The target was a small DUF6455 domain-containing protein from Rhodobacterales, possibly one domain of a longer chain. The site was part helix and part loop, with a patch of aromatic side chains beside a polar, charged stretch. The binder was an antibody Fv. All structures and outcomes described here came from model predictions, and none from experiment.

Target sequence: MQDPEKLRKHAVLLDRMAEAVGVDMQQEILNGGRLTVGELGDAVLRCCECSDPGFCGSWLDAQKTGAMQTPSFCRNSEMMARLRVE

Starting Fv: VH: QVQLQQPGAELVKPGASVKVSCKASGYISTSNALYWVKQRPGQGLEWIGRIFPSIGLSNYNQKFKGKATLTVDKSSSTAYMQLSSLTSEDSAVYYCAIDYGNLGSTIFYWGQGTSVTVSS VL: DIVMTQSQKFMSTSVGDRVSVTCKASQNVRNDLAWYQQKPGQSPKALIYSATTRASGVPDRFTGSGSGTDFTLTISNVQSEDLAEYFCQQHWSGPLTFGAGTKLELK

Here is the predicted structure of the unmutated complex.
Amino acid sequence: MQDPEKLRKHAVLLDRMAEAVGVDMQQEILNGGRLTVGELGDAVLRCCECSDPGFCGSWLDAQKTGAMQTPSFCRNSEMMARLRVE
Amino acid sequence: QVQLQQPGAELVKPGASVKVSCKASGYISTSNALYWVKQRPGQGLEWIGRIFPSIGLSNYNQKFKGKATLTVDKSSSTAYMQLSSLTSEDSAVYYCAIDYGNLGSTIFYWGQGTSVTVSS
Amino acid sequence: DIVMTQSQKFMSTSVGDRVSVTCKASQNVRNDLAWYQQKPGQSPKALIYSATTRASGVPDRFTGSGSGTDFTLTISNVQSEDLAEYFCQQHWSGPLTFGAGTKLELK
């Protein structure tokens, strides 16, 4: 059972990761159907399986101008790569 | 493709330190990590730690905290692993390897390895 | 730590044979599994990543299968150059861990 605080923390990390790689998840849900609300929930749950969210935060803090791709430790790398395709 | 160049061998005395270099050629983004791996005969391969060379951020296998220190010199595109307080247990081949994958995949490109021998 | 177990340390084979190298993870690693080939005196070479995807330049006689905890590398029509050590590696959770390896030898 996931702790509600853990879920909120990872939803924030997921949003920060999407922003870092140039993915607008809200727009993908609203405009294109390329991301459903259910898929977003699944992505948060995958993020909660990360063994080192503090390191993830540190990596995100170091991104000044955006990144071309997620780092290899990101459990949502496949989703982010799919959504980056123009 | 990135290529990684390591020195072939280091002979060191117990109790000393050694600094193993890994020079990268080619492009390395903020998303690419360079890993250090230890290989001893009969012990298999052990991950020591990783560093993201373009940002200097690193983390370690808990087993190697205090033993290994990872750094980068960005001007020369060279990563370093320092091993301290050497014992015979540290005699091994050490590889650097870079994760250059994308799209949810991880593809490592390996250096040729550095044979560290700790000899009394 | 996630333990990667390769139960066979040595396997004897002949050119032209079909061999299977197995790898078991102590917990679910999804598809975050790679296979490497290492010849004496050489660095490891990636064969398979994401459990089933062949790396560039790897002959199609190398096939990865499995997911979760049970993984197999299959080499069909073994060639003399395939006589090497093979090991699996998971990257689902840190620390990254490797199987102990399986040495493929000529009969």
């Amino acid at each position: 059972m996931q702790d509600p605080e853990k879920l909120r923390k990872h939803a924030v990390l997921l949003d920060r990761m999407a922003e870092a790689v140039g993915v607008d998840m809200q727009q993908e849900i609203l405009n294109g159907g390329r991301l459903t609300v259910g898929e977003l929930g699944d992505a948060v749950l995958r993020c909660c399986e990360c063994s080192d969210p503090g390191f993830c935060g540190s990596w995100l803090d170091a991104q000044k101008t955006g990144a071309m791709q997620t780092p290899s430790f990101c459990r949502n790398s496949e989703m982010m790569a799919r959504l980056r395709v123009e | 493709q990135v290529q990684l160049q390591q020195p072939g061998a280091e002979l060191v005395k117990p109790g000393a330190s050694v600094k193993v270099s890994c020079k990268a050629s080619g492009y390395i983004s903020t998303s690419n990590a360079l890993y250090w791996v230890k290989q001893r005969p009969g012990q298999g391969l052990e991950w020591i730690g990783r560093i993201f060379p373009s940002i200097g951020l690193s983390n370690y296998n808990q087993k190697f905290k205090g033993k290994a220190t990872l750094t980068v010199d960005k001007s020369s595109s060279t990563a370093y692993m320092q091993l301290s307080s050497l014992t015979s247990e540290d005699s091994a081949v050490y590889y650097c390897a870079i994760d250059y994958g994308n799209l949810g995949s991880t593809i490592f490109y390996w250096g040729q390895g550095t044979s560290v021998t700790v000899s009394s | 730590d996630i333990v990667m177990t390769q139960s066979q340390k040595f396997m004897s084979t002949s050119v032209g044979d079909r061999v299977s190298v197995t790898c078991k993870a102590s917990q679910n690693v999804r598809n975050d599994l790679a296979w490497y080939q290492q010849k004496p005196g050489q660095s490891p070479k990636a064969l398979i990543y994401s459990a089933t995807t062949r790396a560039s330049g790897v002959p199609d006689r190398f096939t990865g299968s499995g997911s979760g905890t049970d993984f197999t590398l299959t080499i069909s029509n073994v060639q003399s150059e395939d006589l090497a050590e093979y090991f699996c590696q998971q990257h689902w959770s840190g620390p990254l861990t490797f199987g102990a390896g399986t040495k493929l030898e000529l009969k």

Binder residues are marked HC (heavy chain) or LC (light chain), and unmarked residues are the target's. Numbering runs sequentially along each chain, rather than by an antibody scheme. Each design was made from, and compared with, the best so far, called the parent sequence.

At the start, CDR-H2 lay against Phe55, Trp59, Pro71 and Phe73. CDR-H1 and CDR-H3 supplied hydrogen bonds, including ones to Gln69 and Ser72, while the light chain met Glu49 and Arg75.

The first design, HC D99T, changed a CDR-H3 aspartate that hydrogen-bonded to Ser72. It was a far poorer predicted binder, and the model could not place it reliably on the target. Threonine can also hydrogen-bond, so the carboxylate's charge or reach probably mattered, either for meeting Ser72 or for shaping the loop.

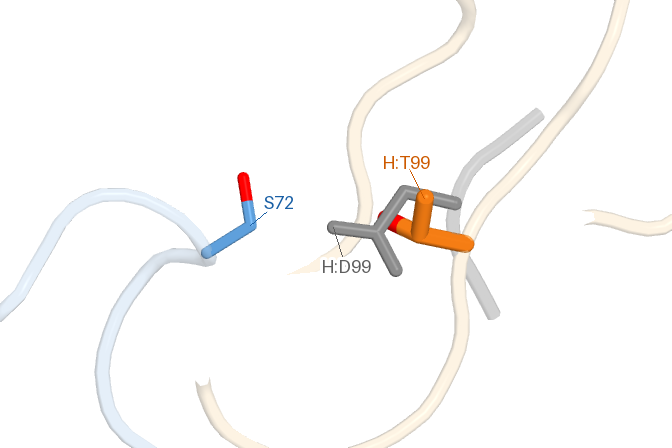
HC D99T beside target Ser72, with the old side chain in gray, the new one in orange and the target in blue. Here and below, any dashes link polar atoms that lie close in one sampled model; the discussion ignores those that don't recur across predictions.

LC D32R replaced a CDR-L1 aspartate that had no consistent contact with the target. The modelled interaction got stronger, and this design became the parent sequence. LC Arg32 hydrogen-bonded to Ser77 and the backbone of Ser72 and Cys74. Nearby, HC Gly104 gained a backbone bond to Ser77, HC Thr106 packed against Ser72 and LC Asn31 bonded to Glu78, although LC Trp92 left Glu49. Arginine is long and rich in hydrogen-bond donors, which likely suited the loop's exposed carbonyls as aspartate could not.

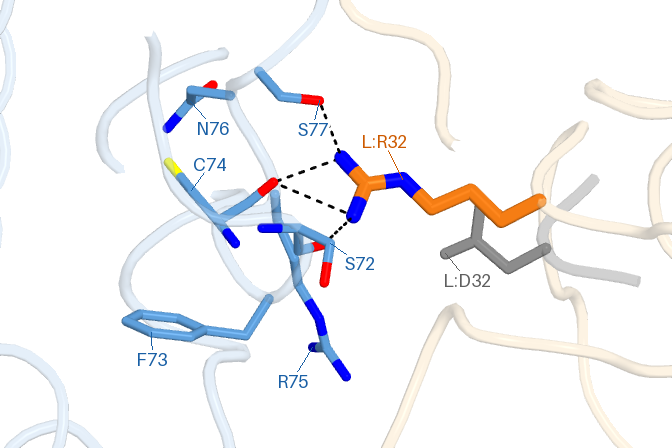
LC D32R and the target stretch from Ser72 to Ser77.

HC F52M, HC G104M and LC N31K came together. HC Phe52, in CDR-H2, had nestled against Phe55, Trp59, Pro71 and Phe73, while the other positions held the new bonds to Ser77 and Glu78. Predicted binding was much weaker, with no dependable pose. A flexible methionine may have filled the aromatic patch poorly, or a side chain at HC 104 may have crowded the target, but the causes could not be separated.

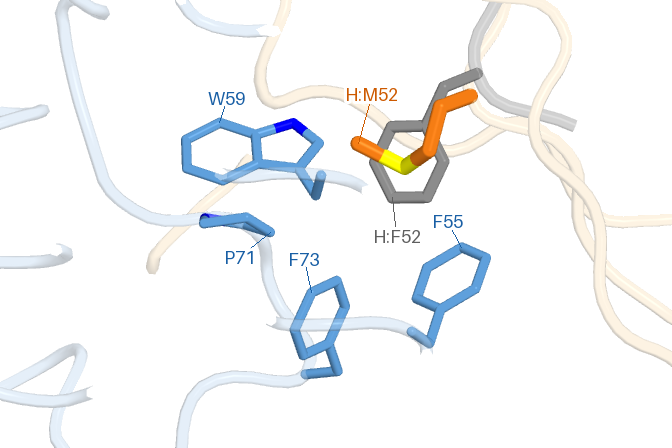
HC F52M with target Phe55, Trp59, Pro71 and Phe73.

The next design combined HC R50L, F52W and S58H in CDR-H2. HC Arg50 had rested on Phe73, HC Phe52 on the aromatic patch, and HC Ser58 had only grazed Phe55. This Fv was predicted to bind far more weakly, and its position was uncertain. Keeping an aromatic ring at HC 52 was not enough here; tryptophan may have been too bulky, though its companions could also have been responsible.

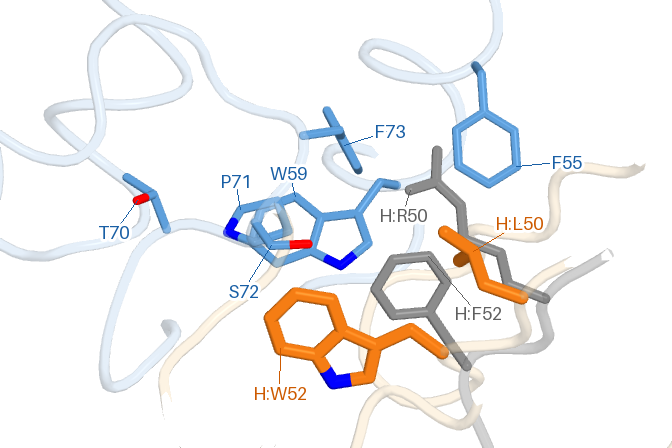
HC F52W and R50L, overlaid on the parent's pose, near target Phe55, Trp59, Pro71 and Phe73.

HC G101N in CDR-H3 was joined by LC W92Y and S93D in CDR-L3. HC Gly101 by then only brushed Gln69, LC Trp92 packed against Arg75 and bonded to it through the backbone, and LC Ser93 lightly touched Ser51 and Arg75. The result was a better predicted binder, and all three substitutions were kept. HC Asn101 packed against Gln69 and bonded to the Thr70 backbone. LC Tyr92 preserved the Arg75 contacts and added a hydrogen bond to Glu49, while LC Asp93 bonded to Ser51 and formed a salt bridge with Arg75. Each supplied a polar group that found a partner, so any of them could have contributed.

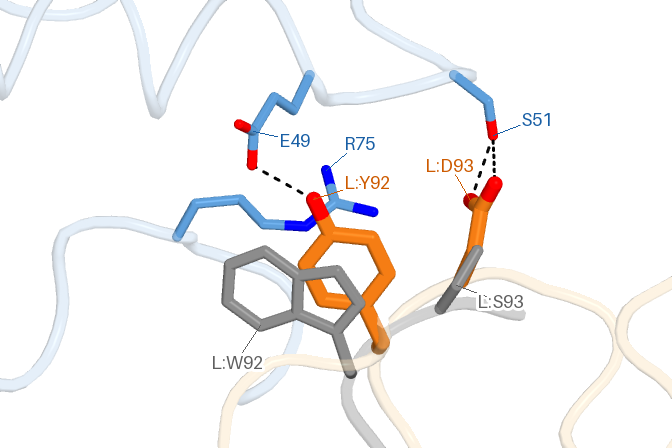
LC W92Y and S93D with target Glu49, Ser51 and Arg75.

HC N101G and LC Y92W then restored two starting residues, alongside LC R32Y. The outgoing residues had engaged Gln69 and Thr70, Glu49 and Arg75, and the Ser72 to Ser77 loop, respectively. The modelled interaction got much weaker. LC Tyr32 merely skimmed Cys74 and Arg75, HC Gly101 hardly reached Gln69, and LC Trp92 lay against Glu49 without a hydrogen bond. The LC Asp93 salt bridge and HC Gly104 bond also vanished, suggesting that these polar contacts supported one another.

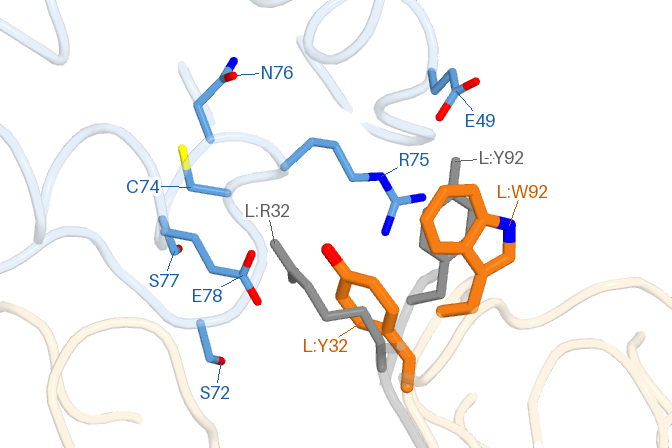
LC R32Y and Y92W with target Glu49, Ser72, Cys74, Arg75 and Ser77.

Another design carried HC Y35L, LC R30H and LC R32E. HC Tyr35, in CDR-H1, had hydrogen-bonded to Ser72, LC Arg30 had formed a salt bridge with Glu49, and LC Arg32 had held the target loop. It was a much poorer predicted binder and found no convincing placement. One plausible cause was the loss of positive charge from CDR-L1, with a glutamate now facing carbonyl oxygens to which it could not donate hydrogen bonds.

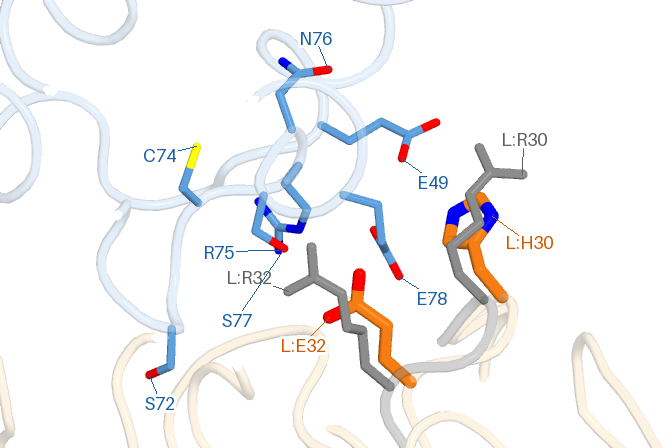
LC R32E and R30H, overlaid on the parent's pose, near target Glu49, Ser72, Cys74 and Ser77.

HC S105K altered a CDR-H3 serine at the fringe of Glu78. This design was predicted to bind more tightly and took over as the parent sequence. HC Lys105 packed against Glu78. No salt bridge was seen, but a longer, positive side chain beside an acid probably offered both contact and electrostatic attraction.

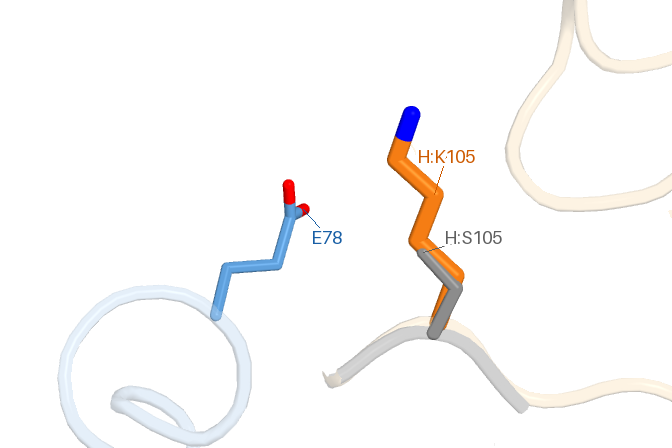
HC S105K beside target Glu78.

HC F52I, I55L and D99E each kept the broad character of the old residue. HC Phe52 had covered the aromatic patch, HC Ile55 had touched Ala62, and HC Asp99 had bonded to and packed against Ser72. The modelled interaction became far weaker. HC Ile52 still met Phe55 and Trp59 but missed Pro71 and Phe73, whereas HC Leu55 and HC Glu99 kept their predecessors' contacts. New packing by HC Arg50 and a bond from HC Asn59 to Asp52 did not compensate. The missing ring was the most visible explanation, though the longer acid might also have strained CDR-H3.

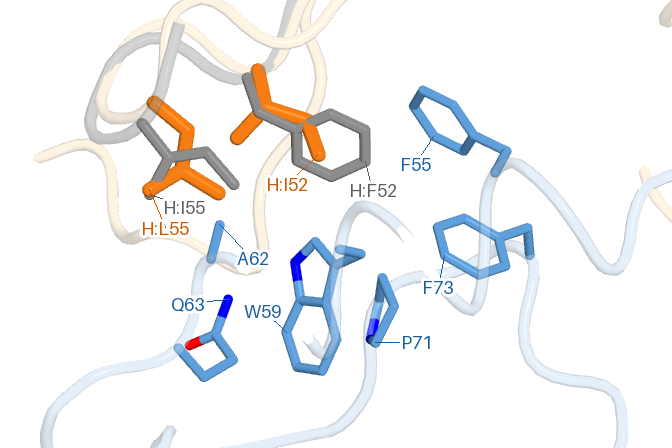
HC F52I and I55L with target Phe55, Trp59, Ala62, Pro71 and Phe73.

HC F52A, S58R and N59L also reworked CDR-H2, where HC Phe52 and HC Asn59 both packed against Phe55 and HC Ser58 sat at its edge. The Fv was predicted to bind much more weakly, and no trustworthy complex emerged. Alanine would have left most of the ring's space empty, a likely cost even with a hydrophobic leucine added nearby.

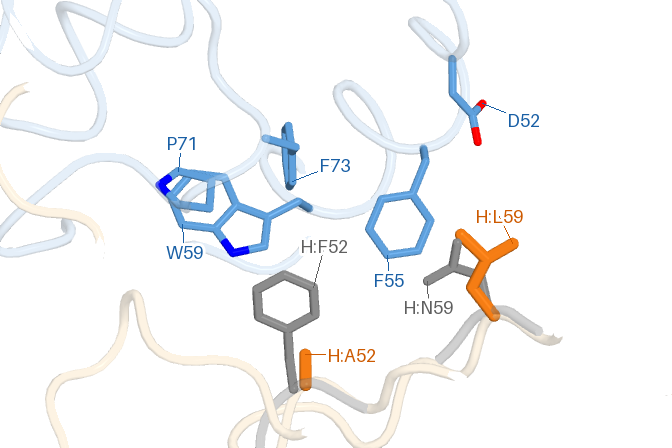
HC F52A and N59L, overlaid on the parent's pose, near target Asp52, Phe55, Trp59 and Phe73.

HC Y35H, S54Q and N102V made one substitution in each heavy-chain CDR. Of the old residues, only HC Tyr35 had a lasting contact, its hydrogen bond to Ser72. This was a better predicted binder and became the parent sequence. None of the new side chains touched the target consistently, but HC Arg50 packed against Phe73 and LC Arg32 gained a bond to the Arg75 backbone. The effect may have been indirect, as the contacts did not clearly explain it. The tyrosine's hydrogen bond was evidently dispensable in this setting.

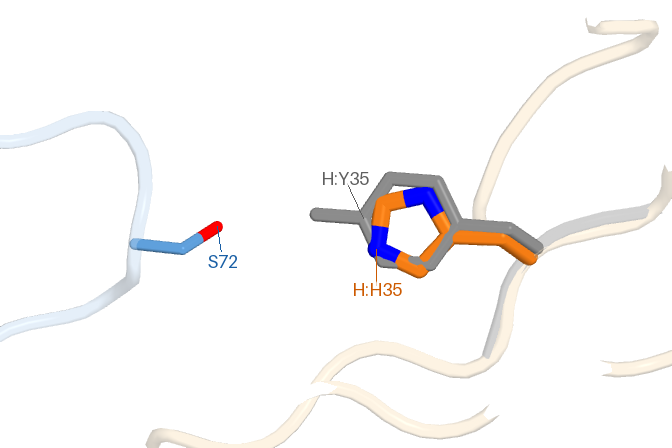
HC Y35H near target Ser72.

HC T106S removed a methyl group from a CDR-H3 residue that packed against Ser72. Predicted binding was essentially unchanged, so the parent sequence stayed. HC Ser106 only grazed Ser72, and HC Asp99 lost its packing there, while HC Asn101 gained a bond to Thr70. These small shifts may have offset one another.

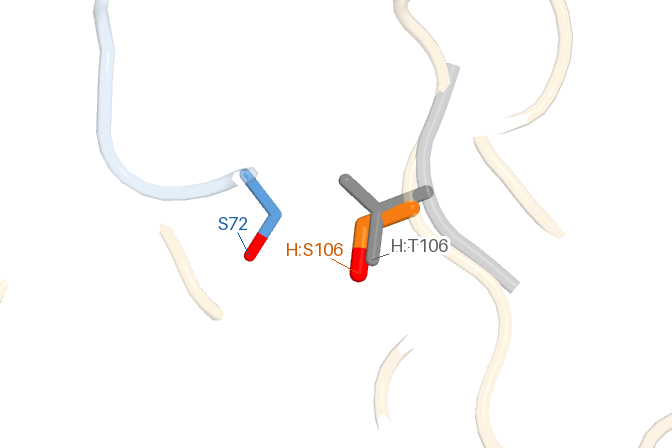
HC T106S beside target Ser72.

HC A33E, HC L103G and LC T53N changed positions with little direct role. HC Ala33 in CDR-H1 and LC Thr53 in CDR-L2 had no regular contact, and HC Leu103 in CDR-H3 brushed Glu78 and Ala81. The modelled interaction got weaker. HC Glu33 bonded to the side chain and backbone of Ser72, and HC Arg50 traded its Phe73 packing for a Ser72 bond, while HC Thr30 lost its bonds to Trp59 and Gln63. HC Gly103 made only glancing contact, and LC Asn53 stayed clear. Crowding around Ser72 may have displaced more useful interactions.

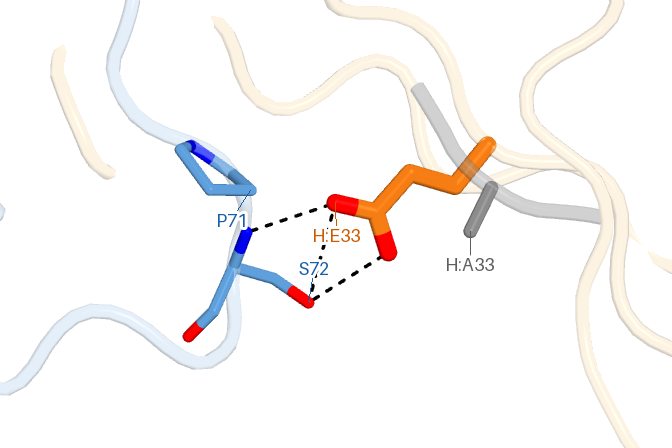
HC A33E with target Pro71 and Ser72.

HC L103G was then made alone, removing the leucine that skirted Glu78 and Ala81. The design was predicted to bind about as well as the parent sequence and was not kept. The glycine remained marginal, and HC Asn101 picked up a bond to Thr70. The leucine apparently contributed little, which pointed to HC A33E or LC T53N for the preceding loss, more plausibly the former since it met the target.

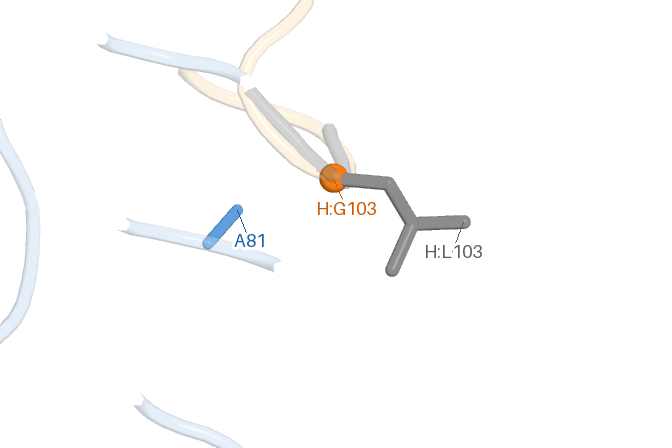
HC L103G near target Ala81.

HC N32L replaced a CDR-H1 asparagine that lightly touched Gln69. A poorer predicted binder resulted. HC Leu32 made no persistent contact, and in the other chain LC Tyr92 lost a hydrogen bond to Arg75. The asparagine may have helped shape its loop, but the contacts left the cause unclear.

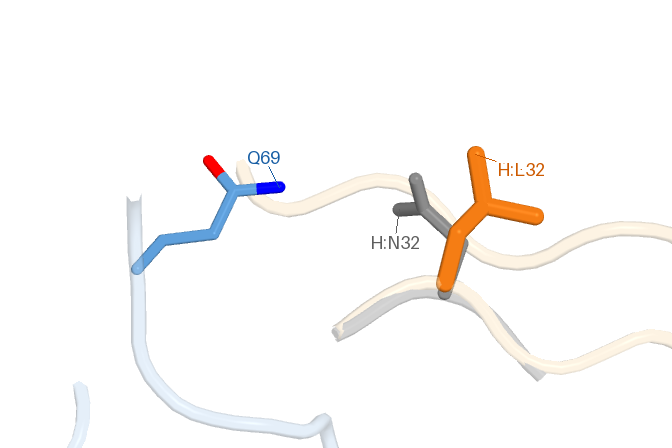
HC N32L near target Gln69.

HC K105E was combined with the reversions LC Y92W and D93S. HC Lys105 had lain against Glu78, LC Tyr92 had bonded to Glu49 and Arg75, and LC Asp93 had engaged Ser51 and Arg75. This design was predicted to bind more weakly. HC Glu105 put a negative charge near Glu78, LC Trp92 kept only the packing and backbone bond with Arg75, and LC Ser93 held Ser51 without the salt bridge. Repulsion and lost polar pairings probably shared the cost.

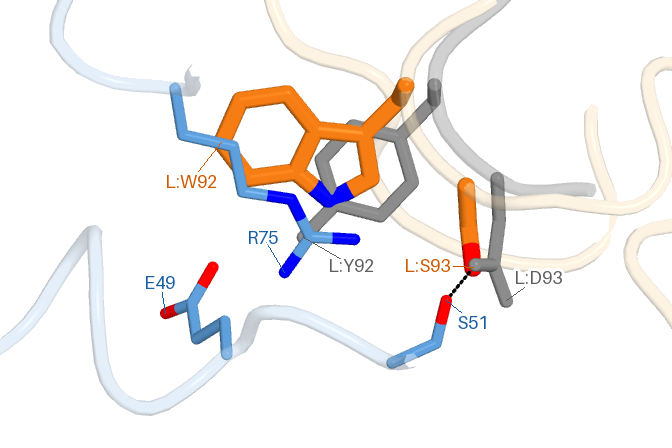
LC Y92W and D93S with target Glu49, Ser51 and Arg75.

HC S58G removed the CDR-H2 side chain at the edge of Phe55. The modelled interaction stayed about level, and the substitution was not adopted. Glycine touched Phe55 just as faintly, suggesting that the serine added little.

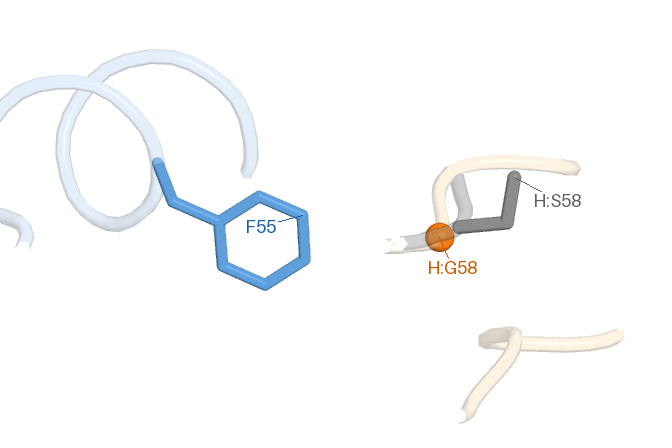
HC S58G near target Phe55.

The best design overall carried HC Y35H, S54Q, G101N, N102V and S105K, with LC D32R, W92Y and S93D. It was a far better predicted binder than the starting Fv, and its interface was modelled with confidence.

Best Fv: VH: QVQLQQPGAELVKPGASVKVSCKASGYISTSNALHWVKQRPGQGLEWIGRIFPQIGLSNYNQKFKGKATLTVDKSSSTAYMQLSSLTSEDSAVYYCAIDYNVLGKTIFYWGQGTSVTVSS VL: DIVMTQSQKFMSTSVGDRVSVTCKASQNVRNRLAWYQQKPGQSPKALIYSATTRASGVPDRFTGSGSGTDFTLTISNVQSEDLAEYFCQQHYDGPLTFGAGTKLELK

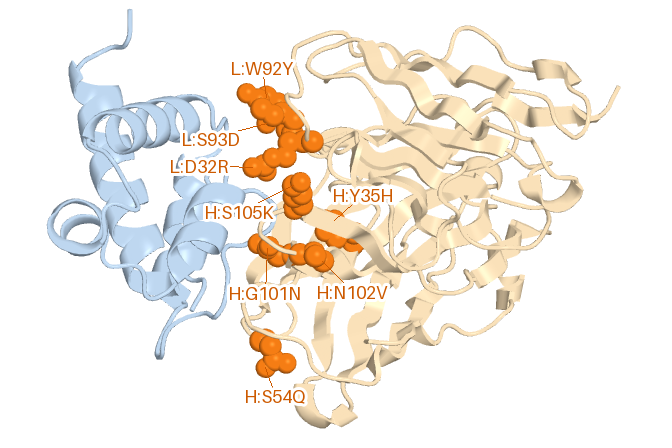
The whole final complex, with the target in pale blue, the binder in pale orange and side chains that differ from the start as orange spheres.

For this target, the predictions favored hydrophobic cover over the aromatic patch and well-matched polar groups beside it. Phenylalanine at HC 52 spanned Phe55, Trp59, Pro71 and Phe73, flanked by HC Arg50, Ile55, Leu57 and Asn59. Every design that replaced it fared far worse, although it was never changed alone. The Ser72 to Ser77 loop suited aspartate at HC 99 and a long, positive hydrogen-bond donor, arginine, at LC 32. Glu78 suited lysine at HC 105. The favored designs also met Glu49, Ser51 and Arg75 with LC Arg30, Tyr92 and Asp93, and Gln69 and Thr70 with HC Asn101, though these were not tested singly.

The predictions argued against threonine at HC 99 and leucine at HC 32 and, less directly, against acids at LC 32, HC 33 and HC 105. HC 58, 103 and 106 tolerated smaller residues without gain. Extra hydrogen bonds did not guarantee tighter predicted binding, and the favored ones were those that left the main surrounding contacts in place.